# Mutational analysis of a minibinder against a DUF3303 domain-containing protein

The target is a DUF3303 domain-containing protein from Actinomycetota.

Target sequence: MLFHITHTHDEHTCPAHNDEVMSKTFAIVVDTLKENVNEVLGAWVDPPGHQFFFVVDADDTAQIFAGLFPVFDVGTAQVKPVGDFAAMMELRKELTS

Starting binder sequence: QSLREKIEEFAEAAEELEESGSSERYFMKLSFPDPDDPGEEEEFEFELYRENGHLFMRIVHSGNPTEMETPAEDVEKVVEAVLEWAEARQ

The two are predicted to dock like this:
């Protein structure tokens, strides 16, 4: 099942303030997700917005929680199940034809 | 109240919220020795609520929330993952 993850940090956890924290938390989060979920489909950053975005394939939300442990104390996260847009459009095409 | 009993009641509350559509919120706190500050405790605050027809879990640690749409069947698994993480840090 696919999940979209938004992680938001603030000025206290920003890389400009603590490169050592960054290397121990944000730099390893993708690898930690890979260890706990089925696949990391993408990872993105919005530096002006203080946000990281991920899309993962996981069996349940507990795997995602475990994957986010490196960044648990350095910001906030929202985790939302999402659908494959192409698969949804293909299904809609079948139902409307 | 034992840790197991707390978790079971929380999971039961999740099933009740999912089935009933109630607007109630259920809370559970778990406390552990802080591995970085001996003699102190760290807390995990868990909250269950419904929003827009979906069950959500909000977990707060060190003032930082994580919000996840969490089916009632996954609630116990998520709590157990937190326990495993907290235990590994001891």
């Amino acid at each position: 099942m696919l999940f979209h993850i938004t992680h938001t940090h603030d000025e206290h956890t920003c890389p400009a303030h603590n490169d050592e924290v960054m290397s121990k938390t944000f730099a390893i989060v993708v690898d930690t997700l890979k260890e706990n979920v089925n696949e990391v489909l993408g990872a993105w950053v919005d530096p002006p917005g203080h946000q990281f975005f991920f899309v993962v394939d996981a069996d349940d939300t507990a795997q995602i929680f475990a994957g986010l442990f490196p960044v648990f104390d350095v910001g906030t996260a929202q985790v939302k199940p999402v659908g494959d847009f192409a698969a949804m459009m293909e299904l809609r095409k079948e139902l409307t034809s | 109240q034992s840790l197991r009993e707390k978790i079971e009641e929380f999971a039961e509350a999740a099933e009740e919220l999912e089935e009933s559509g109630s607007s109630e919120r259920y809370f559970m706190k778990l406390s552990f020795p802080d591995p970085d500050d001996p003699g102190e405790e760290e807390e995990f605050e868990f909250e269950l609520y419904r929003e827009n027809g979906h069950l959500f879990m909000r977990i707060v640690h060190s003032g930082n929330p994580t919000e996840m749409e969490t089916p009632a069947e996954d609630v116990e698994k998520v709590v157990e993952a937190v326990l495993e993480w907290a235990e590994a840090r001891q």

The structures and binding effects described here are all computed, and none comes from experiment.

## Round 1: p.Asp74Lys + p.Ala81Phe + p.Trp85Lys

All three mutations lie in binder helix 2, where Asp74 grazes target Asp60 and Thr61, Ala81 grazes target Ala62 and Phe69, and Trp85 rests against target Phe69. The variant is predicted to bind far more weakly and is discarded. No reliable binding arrangement emerges. Lysine is probably a poor partner for the target's aromatic ring, but the three effects cannot be separated.

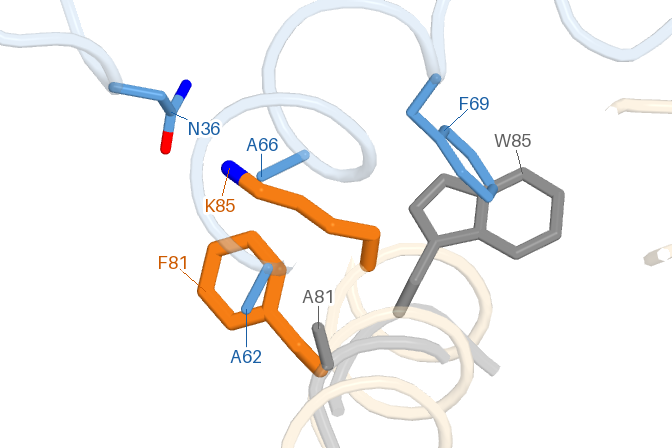
Binder p.Trp85Lys and p.Ala81Phe, with old side chains in gray, new ones in orange, and target Asn36, Ala62, Ala66 and Phe69 in blue. Throughout, dashed lines are the polar contacts of just the one model drawn; a bond that most other predictions lack is treated as absent in the text.

## Round 2: p.Ala86Tyr

Binder Ala86, in helix 2, makes no consistent contact with the target. With tyrosine here, predicted binding is essentially unchanged, and the parent sequence stays. The larger side chain also finds no steady partner, suggesting that the position lies outside the interface.

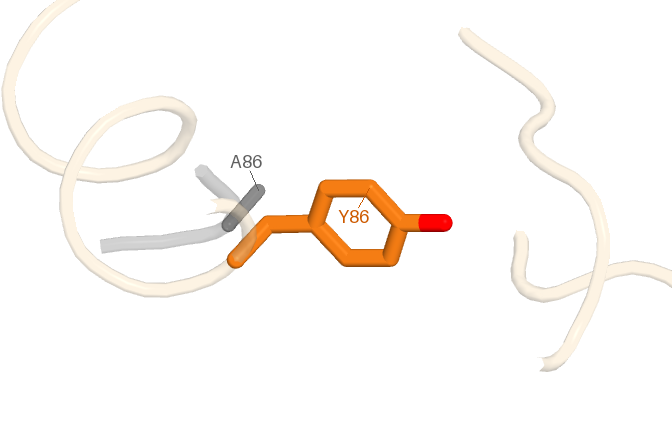
Binder p.Ala86Tyr, with no target residue near enough to be drawn.

## Round 3: p.Met68Leu + p.Glu69Gln + p.Trp85Leu

In binder strand 4, Met68 contacts target Phe65 and Val79, while Glu69 pairs its backbone with target Val79 and touches target Pro81. Binder Trp85 meets target Phe69. The combination is predicted to bind better and becomes the parent sequence.

Binder Leu68 retains only target Val79, and binder Gln69 keeps its predecessor's contacts while adding target Lys80. Binder Leu85 reaches both target Phe65 and Phe69. Elsewhere, binder Thr66 gains target Phe72, and binder Thr70 touches and hydrogen-bonds to target Thr61. The leucines may let the surfaces fit more closely, although no single mutation can be credited.

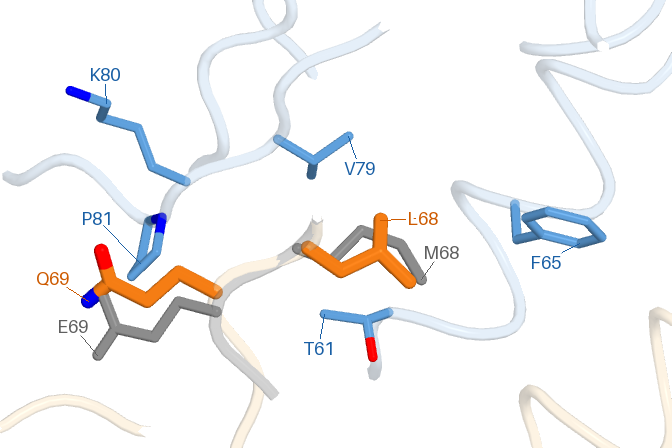
Binder p.Glu69Gln and p.Met68Leu beside target Thr61, Phe65, Val79, Lys80 and Pro81.

## Round 4: p.Gln69Met + p.Val82Glu + p.Leu85Arg

Binder Gln69 lies along target Val79 to Pro81. Binder Val82 and Leu85 cover target Phe65, with the leucine also reaching target Phe69. Predicted binding is much weaker, and the mutations are dropped. The complex cannot be modelled reliably, plausibly because two charged side chains now face an aromatic surface that cannot compensate for their loss of water.

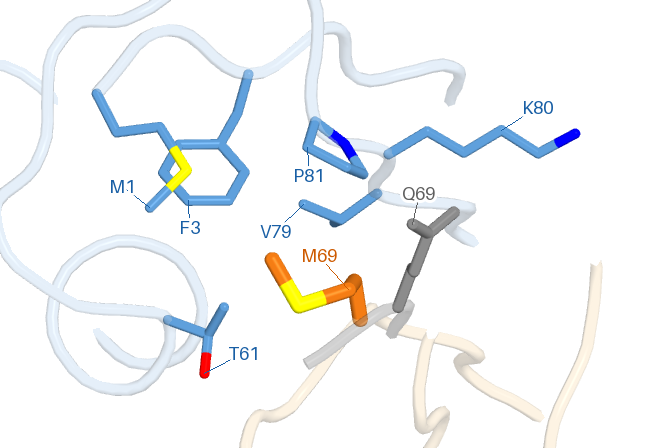
Binder p.Gln69Met near target Phe3, Val79, Lys80 and Pro81.

## Round 5: p.Lys6Gln + p.Phe44Ile + p.Asp74Glu

Binder Lys6, in helix 1, has no steady target partner, whereas binder Phe44, in strand 2, contacts target Phe72. Binder Asp74 now sits against the similarly charged target Asp60 and hydrogen-bonds to the backbone of target Thr61. This set is predicted to weaken binding and is not retained.

Binder Ile44 loses the aromatic contact. Binder Glu74 keeps the backbone bond and also bonds to the side chain of target Thr61, from which binder Thr70 disengages. These losses appear to outweigh new contacts from binder Lys77 and Leu85 to target Ala62 and Ala66, respectively.

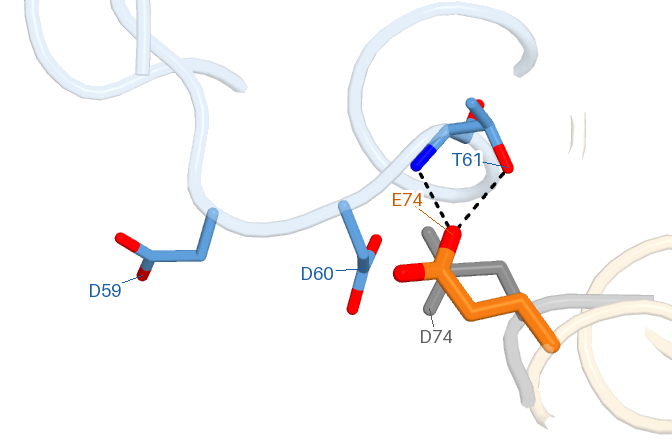
Binder p.Asp74Glu with target Asp59, Asp60 and Thr61.

## Round 6: p.Asp74Lys

This mutation reverses the charge of binder Asp74, next to target Asp60 and Thr61. The variant is predicted to bind far worse, so aspartate remains. Despite the apparent opportunity for a salt bridge, no dependable complex results. Lysine's side chain cannot accept a hydrogen bond from the target backbone, and that bond may matter more than the nearby repulsion. This mutation could also account for round 1.

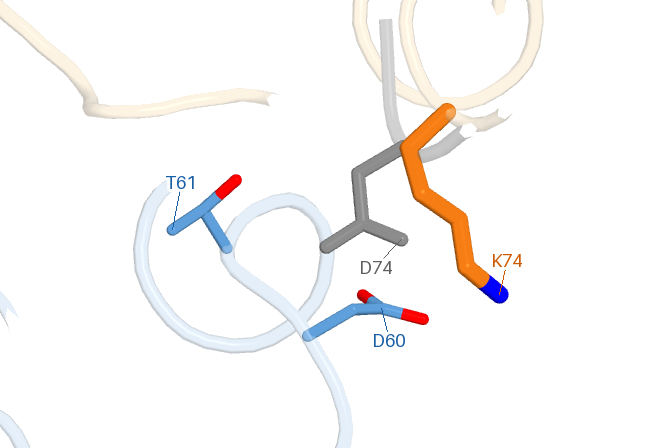
Binder p.Asp74Lys next to target Asp60 and Thr61.

## Round 7: p.Leu68Phe

Binder Leu68 projects from strand 4 onto target Val79. Phenylalanine is predicted to weaken binding, and leucine is kept. The ring touches target Thr61 as well as Val79, but binder Ile59, His61 and Gln69 lose packing against target Phe72, Asp73 and Lys80, respectively. The added bulk probably shifts the binder's sheet.

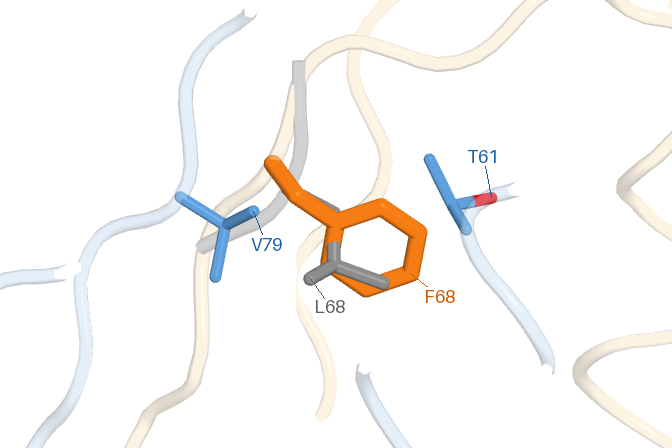
Binder p.Leu68Phe with target Thr61 and Val79.

## Round 8: p.Ala81Ser

Binder Ala81, in helix 2, only brushes target Ala62 and Phe65. The serine variant is predicted to bind more weakly and is set aside. It brushes the same residues plus target Ala66, so the contacts offer little explanation. A hydroxyl may be unfavorable in these nonpolar surroundings.

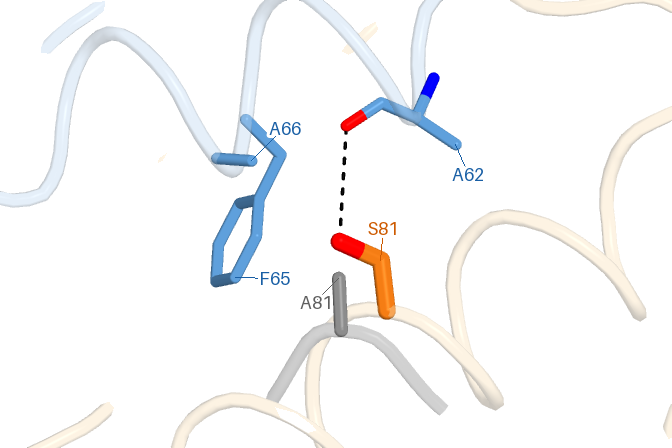
Binder p.Ala81Ser near target Ala62, Phe65 and Ala66.

## Round 9: p.His61Ser + p.Thr66Ile + p.Asp74Glu

Binder His61, in strand 3, touches target Phe72 and Asp73 and hydrogen-bonds to the latter. Binder Thr66 also meets target Phe72, while binder Asp74 engages target Asp60 and Thr61. Together the mutations are predicted to weaken binding greatly, leaving the parent sequence unchanged. The binder's placement becomes uncertain, perhaps because two separate contact regions are disturbed at once.

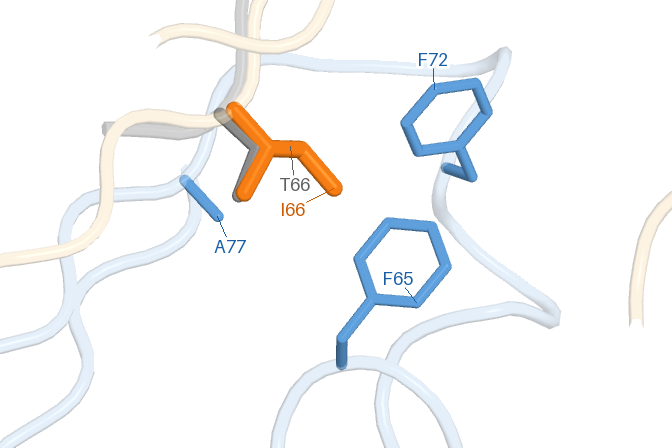
Binder p.Thr66Ile among target Phe65, Phe72 and Ala77.

## Round 10: p.Asp74Glu

Here the only change lengthens binder Asp74, which touches target Asp60 and bonds to the backbone of target Thr61. Predicted binding is weaker, and glutamate is not adopted. As in round 5, it keeps these contacts and adds a bond to target Thr61, while binder Thr70 loses its hold on that residue. Binder Lys77 and Leu85 gain packing. Because the charge is conserved, side-chain length is the likely cause.

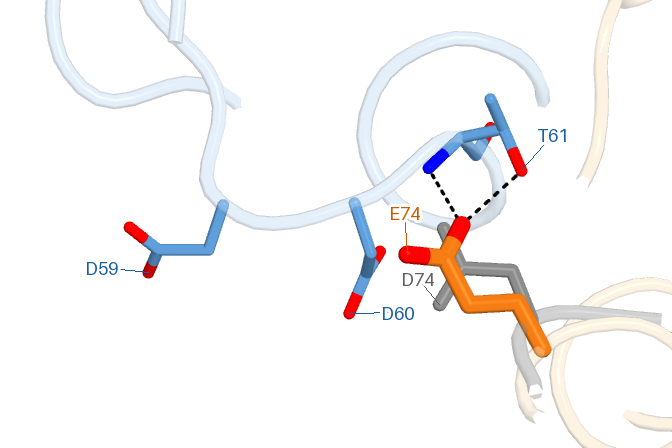
Binder p.Asp74Glu alongside target Asp59, Asp60 and Thr61.

## Round 11: p.Asn64His + p.Lys77Arg + p.Val78Asp

Binder Asn64, in strand 4, touches target Asp73 and Gly75 and bonds to the former's backbone. In helix 2, binder Lys77 forms a salt bridge with target Asp60, and binder Val78 nestles against target Thr61, Ala62 and Phe65. The variant is predicted to bind far more weakly and is rejected. No trustworthy binding geometry is obtained. Burying aspartate in place of valine is a plausible cause, though it is not tested alone.

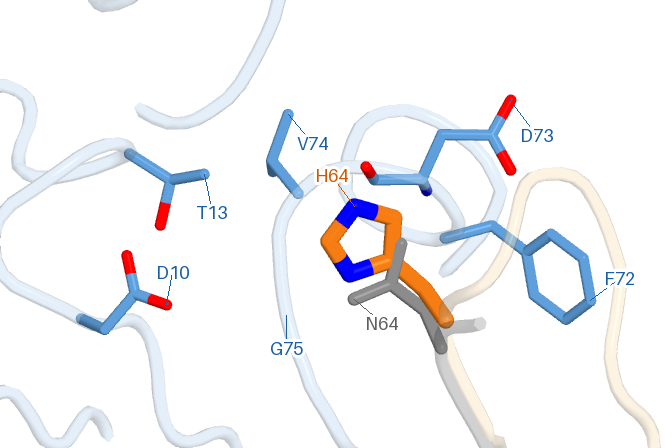
Binder p.Asn64His near target Phe72, Asp73, Val74 and Gly75.

## Round 12: p.Asn64His + p.Thr66Val + p.Asp74Asn

In the parent sequence, Asn64 contacts target Asp73 and Gly75, Thr66 contacts target Phe72, and Asp74 bonds to target Thr61. With all three replaced, predicted binding is much weaker, and none is kept. Binder His64 preserves the existing contacts, and binder Val66 adds target Ala77. Binder Asn74, however, loses the backbone bond and only skims target Asp60 and Thr61. This suggests a need for the carboxylate, although the other mutations may contribute.

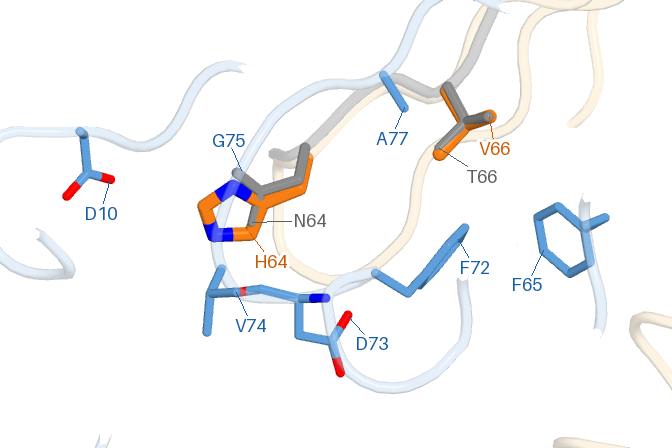
Binder p.Asn64His and p.Thr66Val with target Phe65, Phe72, Asp73, Gly75 and Ala77.

## Round 13: p.Asn64Tyr + p.Thr66Ile + p.Thr70Lys

Binder Asn64 and Thr66 together contact target Phe72, Asp73 and Gly75, while binder Thr70 bonds to target Thr61 from a loop. This variant is predicted to bind worse and is not carried forward.

Binder Tyr64 adds target Val74, binder Ile66 adds target Phe65 and Ala77, and binder Ser62 gains a bond to target Asp73. However, the hydrogen bonds from binder positions 64 and 70 disappear, as does some packing by binder Ile59, His61 and Val78. The extra nonpolar surface apparently does not repay these losses.

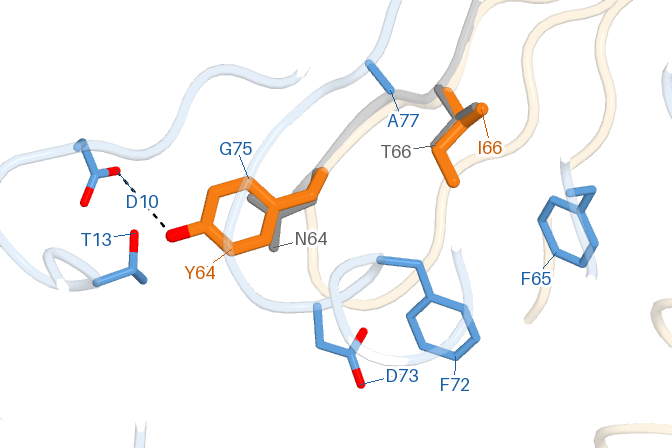
Binder p.Asn64Tyr and p.Thr66Ile beside target Phe65, Phe72, Asp73, Gly75 and Ala77.

## Round 14: p.Gln69Asn

Binder Gln69 pairs with the backbone of target Val79 and lies against target Lys80 and Pro81. Shortening it is predicted to weaken binding, so glutamine stays. Asparagine keeps the same partners, while binder Leu85 loses target Phe65. The local contacts do not explain the result.

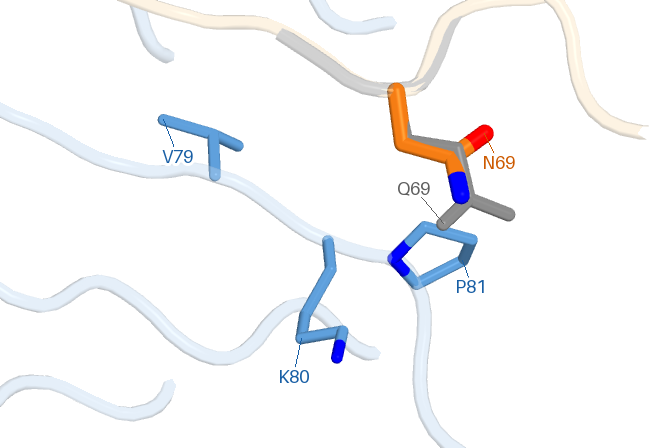
Binder p.Gln69Asn with target Val79, Lys80 and Pro81.

## Round 15: p.Pro65Ala

Binder Pro65, in strand 4, rests on target Thr76 and pairs with the backbone of target Ala77. The alanine variant is predicted to bind more tightly and becomes the parent sequence. Binder Ala65 keeps the pairing, and its backbone now bonds to target Thr76, probably because alanine has the amide hydrogen that proline lacks. Binder Thr66 also switches from target Phe72 to Phe65, binder Ile59 loses target Phe72, and binder Leu85 gains target Ala66.

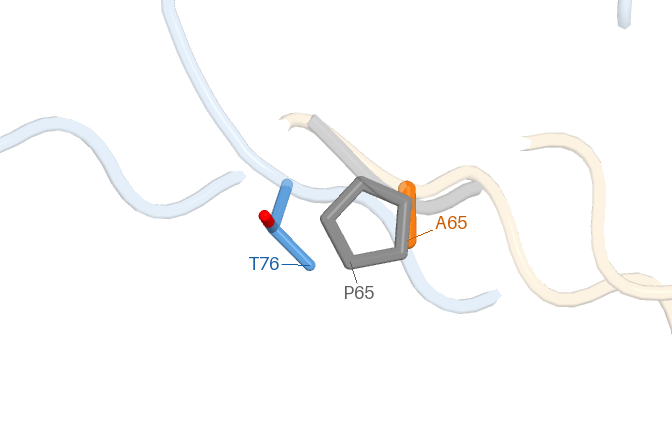
Binder p.Pro65Ala next to target Thr76.

## Round 16: p.His61Ser

Binder His61 touches target Phe72 and hydrogen-bonds to target Asp73. Serine is predicted to strengthen binding and joins the parent sequence. It keeps the ring contact but loses the bond, and binder Glu42 now lies near the similarly charged target Asp73. These contacts do not explain the gain, although a smaller residue may ease crowding. The same mutation in round 9 had different companions and a different parent sequence, which shows how little a combined result may say about one component.

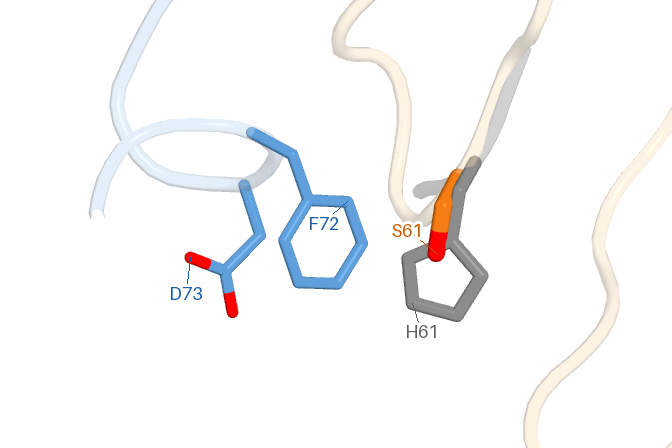
Binder p.His61Ser with target Phe72 and Asp73.

## Final design: p.His61Ser + p.Pro65Ala + p.Met68Leu + p.Glu69Gln + p.Trp85Leu

The best design combines the mutations of rounds 3, 15 and 16. It is predicted to bind far better than the starting binder, and its interface is modelled with confidence.

Final binder sequence: QSLREKIEEFAEAAEELEESGSSERYFMKLSFPDPDDPGEEEEFEFELYRENGHLFMRIVSSGNATELQTPAEDVEKVVEAVLELAEARQ

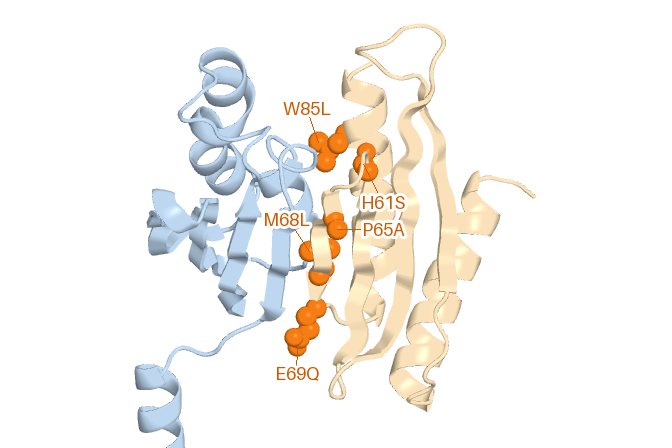
The final complex, with the target in pale blue, the binder in pale orange and the side chains that differ from the start as orange spheres.

## What the predictions favor

The predictions favor a binder strand whose backbone, at positions 65, 67 and 69, pairs with target Ala77 and Val79. Along this binder strand, they prefer alanine to proline at 65, leucine to phenylalanine at 68, and glutamine to asparagine at 69. Binder Asn64 bonds to the backbone of target Asp73 and Gly75, while binder Phe44 and the small Ser61 cover target Phe72.

In binder helix 2, the favored face is nonpolar: Val78, Val82 and Leu85 meet target Ala62, Phe65, Ala66 and Phe69, with binder Ala81 alongside. Beside this patch, binder Thr70 and Asp74 hydrogen-bond to target Thr61, and binder Lys77 forms a salt bridge with target Asp60.

The predictions argue against replacing binder Asp74, despite its acidic neighbor on the target. Mostly on evidence from combined mutations, they also disfavor polar or charged residues on the nonpolar helix face, and bulky substitutions that sacrifice the hydrogen bonds at binder positions 64 and 70.